# Nanobody mutations against HspR

The target is HspR, a MerR family transcriptional regulator from Micrococcales, possibly represented here by a single domain.

Target sequence: MDADTPVFAIAAAAKLSGLHPQTLRQYDRIGLVVPGRTPGGSRRYSHRNIEQLREVAQLSSEGVSLPAIARLLDLEDENRMLRDRVIALESALRAERENRPGVRVFAAGAAGVVPMPTGRRIRRSTELVLWSPRSGA

Starting nanobody, numbered sequentially along the chain: QVQLVESGGGLVQPGGSLRLSCAASGFTISDYDMYWVRQAPGKGPEWLSHMSAKSGATKYTDSVKGRFTISRDNAKNTLYLQMNSLKPDDTAVYYCVARDSSYTYETYWGQGTQVTVSS

Backbone model:
Amino acid sequence: MDADTPVFAIAAAAKLSGLHPQTLRQYDRIGLVVPGRTPGGSRRYSHRNIEQLREVAQLSSEGVSLPAIARLLDLEDENRMLRDRVIALESALRAERENRPGVRVFAAGAAGVVPMPTGRRIRRSTELVLWSPRSGA
Amino acid sequence: QVQLVESGGGLVQPGGSLRLSCAASGFTISDYDMYWVRQAPGKGPEWLSHMSAKSGATKYTDSVKGRFTISRDNAKNTLYLQMNSLKPDDTAVYYCVARDSSYTYETYWGQGTQVTVSS
């Protein structure tokens, strides 16, 4: 289940975070931990929201100031968004390189010429290796 | 460019009064939901009071209702918290918070001002 999927009603989120439901509402109002909403307007908390609620409690007990806690939560959210973006871009790049026209190699053998994925070799008696770009530009 | 600066904190005896100020720059406070929030040592944040951007309506948590009054001066772009009948339990760092309700729900925090209520 995706950590960002809003699944928990406020009562369940309060139980999982060890906080009162009114505290969760107050944190939402001031923008400290902001859950998703159902079409009916009810608050729904994700797993990430639960971890944020626990982090507020822990950092507060360590004497970290509220502005510092708020900034840390914002930076953590940005870091997660950027990591997800990198994963998506790396996946798209891999797909483009595997399917890019003109990066196909052919192997010759007793059965004739067959197309092969770049970098693969047939384990047969004789093999012709064509030059291909190692990095797609 | 957005800045909130709290002032007016200090040491006061039980039963005393203080007025906190929060000077805002880089935005117009009447366009934002404005809050006072405090944090006592070792405790989580406690929402105290809210002034609504659109209506100017005010709300208070039960522990301060009747003792604290939120107000604003739009000409000075400044939010206030008048605190009367102060108790040792009111000892905390007090923060001014502004929340943009329009597009991004961005939240701005001041640096805080210390209030200490002790005999």
């Amino acid at each position: 289940m995706d950590a960002d999927t809003p699944v928990f009603a406020i009562a369940a989120a309060a139980k999982l975070s060890g906080l009162h439901p009114q505290t969760l509402r107050q944190y939402d109002r001031i923008g400290l931990v902001v859950p998703g909403r159902t079409p009916g307007g009810s608050r729904r908390y994700s797993h990430r929201n639960i971890e944020q609620l626990r982090e507020v409690a822990q950092l507060s007990s360590e004497g970290v100031s509220l502005p510092a806690i708020a900034r840390l939560l914002d930076l953590e959210d940005e870091n997660r968004m950027l990591r997800d973006r990198v994963i998506a871009l790396e996946s798209a790049l891999r797909a483009e390189r595997e399917n890019r026209p003109g990066v196909r190699v052919f192997a010759a053998g007793a059965a004739g010429v067959v197309p092969m994925p770049t970098g693969r070799r047939i384990r047969r008696s004789t093999e012709l290796v064509l030059w291909s770009p190692r990095s797609g530009a | 460019q957005v800045q909130l600066v709290e002032s007016g904190g200090g040491l006061v005896q039980p039963g005393g009064s203080l007025r906190l100020s929060c000077a805002a720059s880089g935005f117009t406070i009447s366009d934002y939901d404005m809050y006072w929030v405090r944090q006592a040592p070792g405790k989580g944040p406690e929402w105290l009071s809210h002034m609504s951007a659109k209506s100017g309506a005010t709300k208070y948590t039960d522990s301060v209702k009747g003792r604290f009054t939120i107000s604003r001066d739009n000409a000075k772009n400044t939010l206030y918290l008048q605190m009367n009948s102060l108790k040792p339990d009111d000892t905390a760092v007090y923060y001014c918070v502004a929340r943009d309700s329009s597009y991004t729900y961005e939240t701005y925090w001041g640096q805080g001002t210390q209030v200490t209520v002790s005999s």

All structures and binding effects are computed, and experiments might show otherwise.

1. T107I replaces a CDR3 threonine that only grazes the target's Ile30 and Gly31. The predicted effect is strongly negative. The mutant has no reliable bound pose, and the threonine's faint contacts do not explain so large a loss.

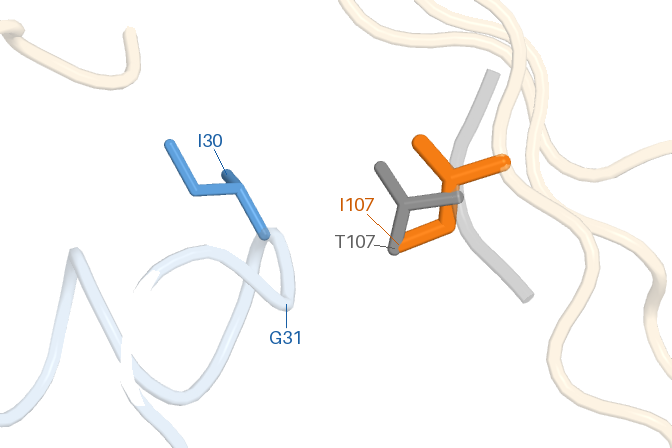
T107I beside target Ile30 and Gly31, with the old side chain gray, the new one orange and target residues blue. Here and below, any dashes link polar atoms that lie close in one sampled model; a bond that most other predictions lack is treated as absent in the text.

2. R99V removes a CDR3 arginine that hydrogen-bonds to the backbone of target Asp28 and Arg29 and packs against Ile30 and Gly31. The mutant is predicted to bind far worse, and its placement on the target is uncertain. Valine's side chain cannot donate hydrogen bonds, so an anchor is probably lost.

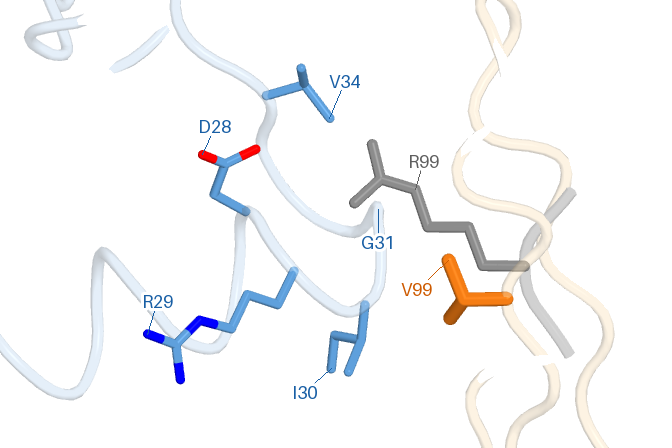
R99V with target residues Asp28 to Gly31.

3. T107K changes the threonine lying loosely against target Ile30 and Gly31. Predicted binding is better, and this mutant becomes the parent. Lys107 packs on Gly31 and forms a salt bridge with target Asp74, while the nanobody's Gln39 gains a hydrogen bond to the Val64 backbone and its Trp109 meets Leu32. Lysine's length and charge likely let it use an acidic partner beyond threonine's reach.

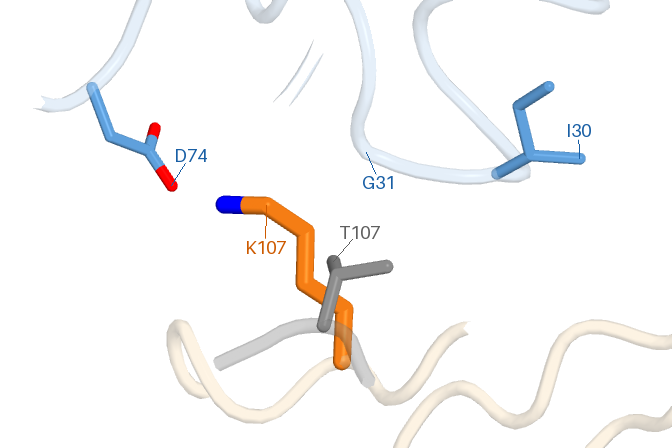
T107K with target Ile30, Gly31 and Asp74.

4. R99S shortens the arginine, which in this parent bonds to the target backbone at Asp28 and Arg29 and rests on Gly31. The predicted effect is large and negative. No dependable pose emerges; serine can donate a hydrogen bond but is probably too short to deliver it.

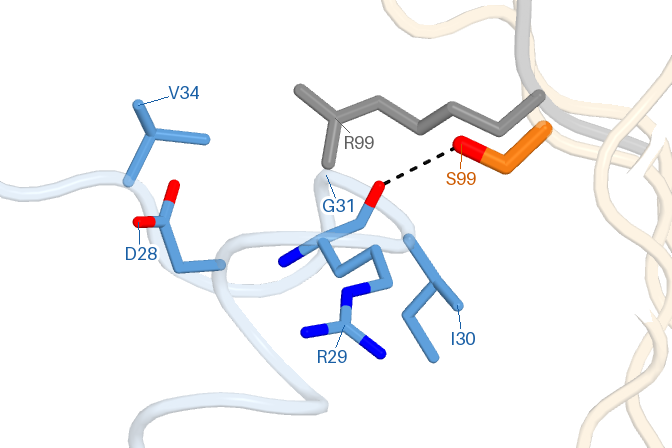
R99S with target residues Asp28 to Gly31.

5. R99P/K107R alters both the arginine holding the target's Asp28 and Arg29 backbone and the lysine contacting Gly31 and Asp74. The pair is predicted to bind much worse. Arg107 keeps both contacts and adds a hydrogen bond to the Gly31 backbone, whereas Pro99 merely packs on Ile30. The lost bonds at position 99 are the likelier cause, although neither mutation is tested alone.

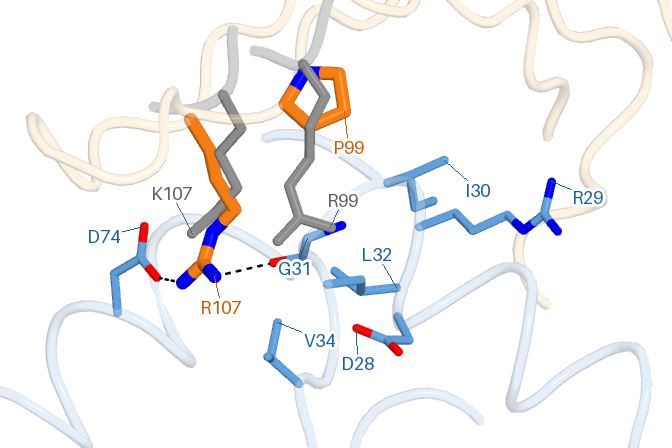
R99P/K107R with target residues Asp28 to Leu32 and Asp74.

6. R99Q puts a neutral amide in place of the arginine bonded to target Asp28 and Arg29. Predicted binding is again far worse, with no trustworthy pose. Glutamine is polar and fairly long, which suggests that this site also needs positive charge or extra reach.

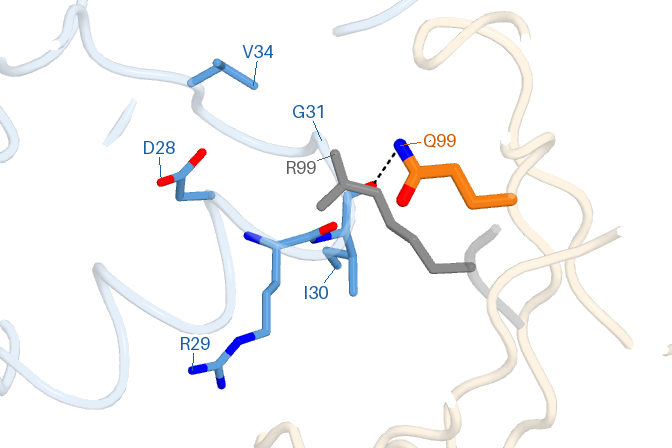
R99Q with target residues Asp28 to Gly31.

7. Y35W/R99S changes a CDR1 tyrosine packed against target Arg29 and Ile30, together with the arginine bonded to the Asp28 and Arg29 backbone. The predicted effect is strongly negative, and the complex cannot be modelled with confidence. R99S alone does the same, so tryptophan evidently offers no rescue, but its own effect is unknown.

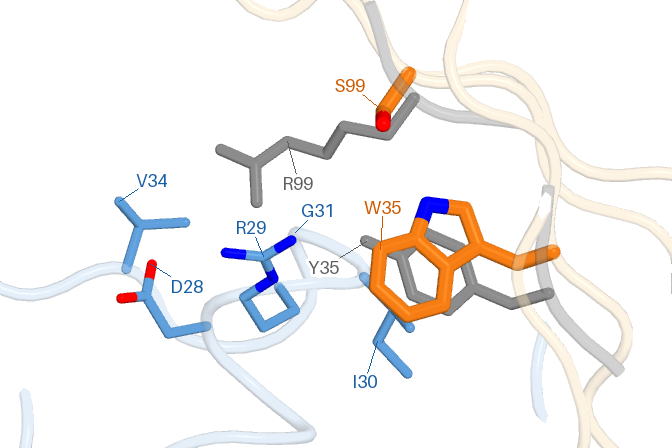
Y35W/R99S with target residues Asp28 to Gly31.

8. Y35G/R99K removes the ring lying on target Arg29 and Ile30 and exchanges the backbone-bonding arginine for lysine. This mutant is predicted to bind far worse. Gly35 makes no lasting contact, and Lys99 retains only the bond to Arg29. The nanobody's Trp47 gains packing on Arg29, but its Trp109 leaves Leu32. A gap left by the tyrosine is a plausible cause, though the two mutations are not separated.

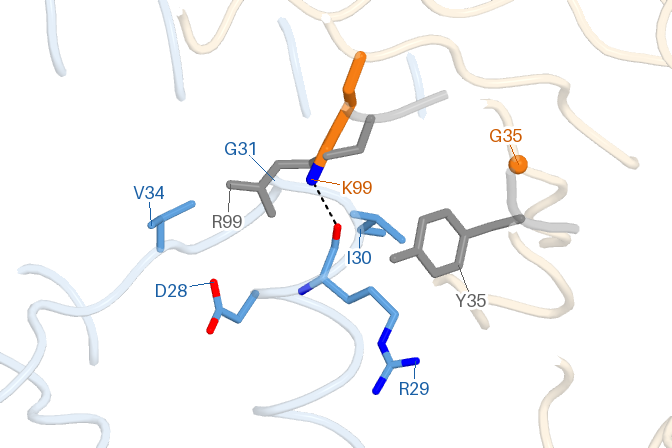
Y35G/R99K with target residues Asp28 to Gly31.

9. K107Y replaces the lysine that packs on target Gly31 and pairs with Asp74. The predicted effect is negative by a wide margin, and no convincing pose is found. Tyrosine cannot form the salt bridge. Since neutral threonine does support a pose, the ring may also fit poorly, as may isoleucine's hydrophobic bulk.

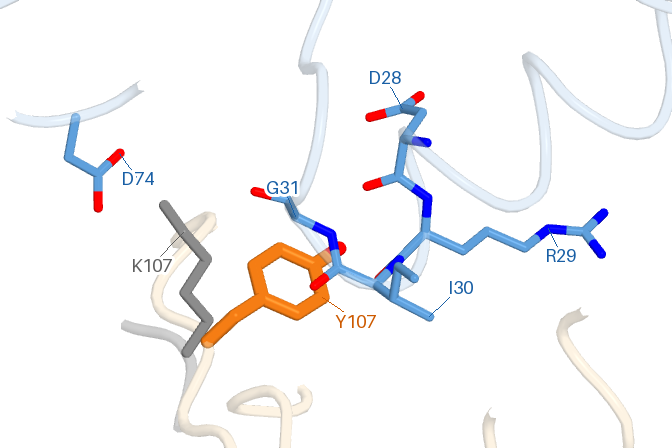
K107Y laid onto the parent's pose, with target residues Asp28 to Gly31 and Asp74.

10. V97L/R99K changes a CDR3 valine that just brushes target Ile30, along with the arginine bonded to Asp28 and Arg29. The predicted effect is positive, and both mutations pass into the new parent. Leu97 and Lys99 pack on Ile30, and the lysine bonds to the Arg29 backbone. The nanobody's Trp47 gains Arg29, while its Tyr35 stops packing on Arg29 and Ile30 and its Trp109 loses Ile30. Neither mutation can take sole credit, but lysine is clearly compatible with this site, pointing to Y35G as the liability in mutant 8.

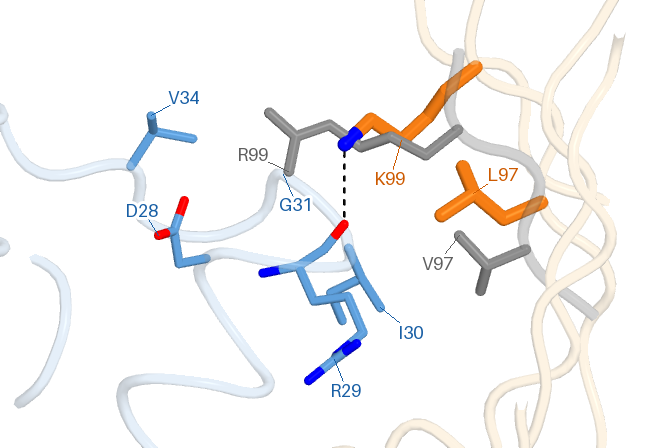
V97L/R99K with target residues Asp28 to Gly31.

11. L97G deletes the side chain now packed on target Ile30. The mutant is predicted to bind better and takes over as the parent. Gly97 has no stable target contact, but the interface shifts around it. On the nanobody, Tyr35 hydrogen-bonds to the Arg29 backbone, the Trp47 backbone bonds to Gln26, and Gln39 packs on Ser65. Three pairings disappear: nanobody Gln39 with Ser60, Pro45 with Val56, and Trp109 with Ala70. The freed space may let neighboring residues seat better, so leucine's packing appears dispensable.

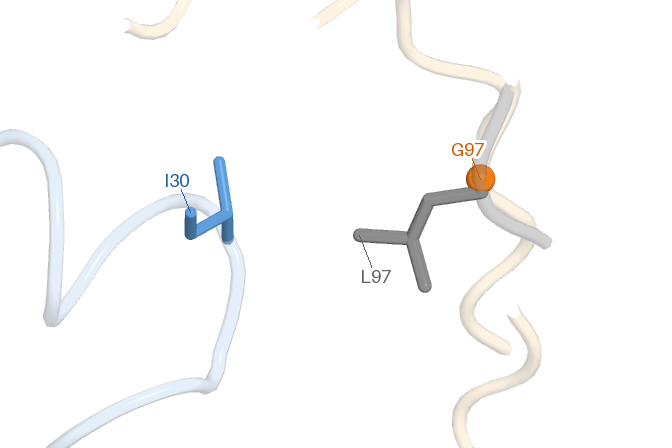
L97G beside target Ile30.

12. Y35F/K99Q alters two side chains that each hydrogen-bond to the backbone of target Arg29. Predicted binding is worse. Phe35 packs on Ile30, Gln99 only skims Arg29 to Gly31, and the bond from nanobody Trp47 to Gln26 is lost. Removing both the hydroxyl and the amine probably loosens the hold on Arg29, with each one's share unresolved.

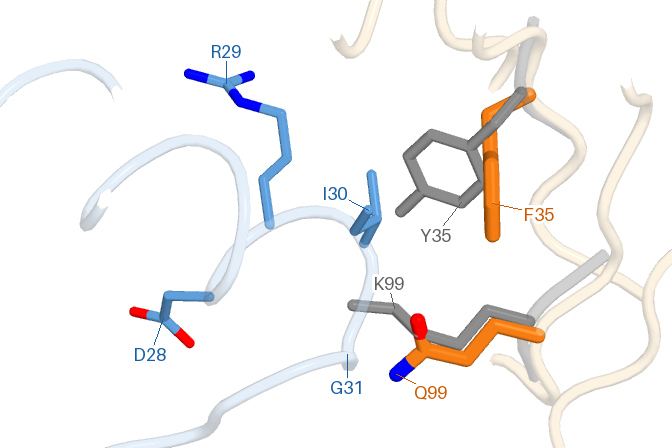
Y35F/K99Q with target residues Asp28 to Gly31.

13. K59Q neutralizes a CDR2 lysine that sits near the like charge of target Arg29. The predicted effect is neutral, and the parent is kept. Gln59 hydrogen-bonds to Arg29, an apparently favorable exchange. Exposure to water may make both the repulsion and the new bond weak.

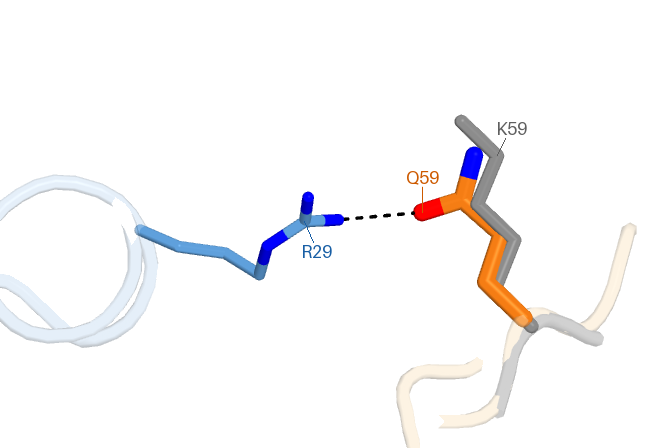
K59Q beside target Arg29.

14. K99R restores arginine in place of the lysine bonded to the target's Arg29 backbone. Predicted binding is essentially unchanged, so lysine stays. Arg99 bonds to the backbone of both Asp28 and Arg29 and packs on Gly31. These residues lie at the end of a helix, where exposed carbonyls can attract a positive group, and either long, basic side chain seems to suffice.

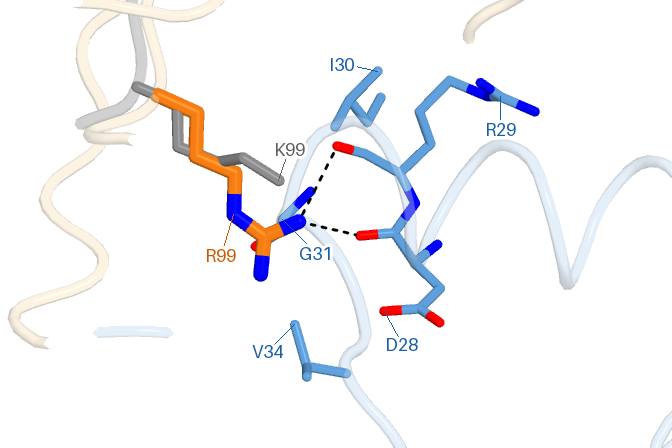
K99R with target residues Asp28 to Gly31.

15. K99N exchanges the lysine holding target Arg29 for a short, neutral amide. The predicted effect is negative. Asn99 makes no persistent contact, and the nanobody also loses the bonds from Tyr35 to Arg29 and from Trp47 to Gln26. The lysine therefore probably helps position its neighbors as well as making its own bond.

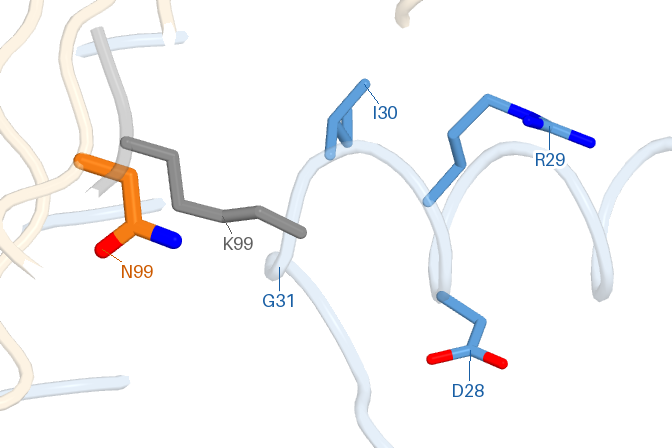
K99N with target residues Asp28 to Gly31.

The best design is mutant 11, which carries V97G/R99K/T107K relative to the start. It is predicted to bind far better than the starting nanobody, with a confidently modelled interface.

Final sequence: QVQLVESGGGLVQPGGSLRLSCAASGFTISDYDMYWVRQAPGKGPEWLSHMSAKSGATKYTDSVKGRFTISRDNAKNTLYLQMNSLKPDDTAVYYCGAKDSSYTYEKYWGQGTQVTVSS

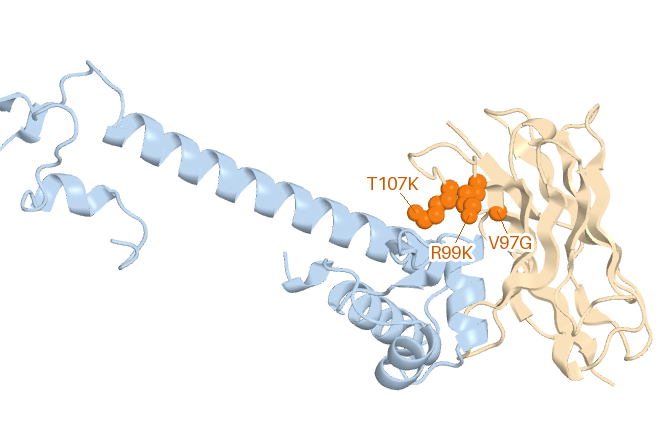
The final complex, with the target pale blue, the nanobody pale orange and the side chains that differ from the start as orange spheres.

The predictions favor two long, positively charged residues in the nanobody's CDR3: lysine or arginine at 99, bonding to the target backbone at Arg29, and lysine at 107, reaching target Asp74. They favor glycine over leucine at 97. Tyr35 is worth retaining for its bond to the Arg29 backbone, although it is only ever changed alongside position 99. Lysine and glutamine serve equally at 59.

The rest of the modelled interface comes from framework residues that are never varied. The nanobody's Val37, Pro45, Trp47, Tyr95 and Trp109 together cover the target's hydrophobic Tyr27, Ile30, Leu66 and Pro67, while its Gln39 bonds to the backbone of Val64 and Leu66. The predictions argue against uncharged residues at 99, isoleucine or tyrosine at 107 and, less directly, glycine at 35.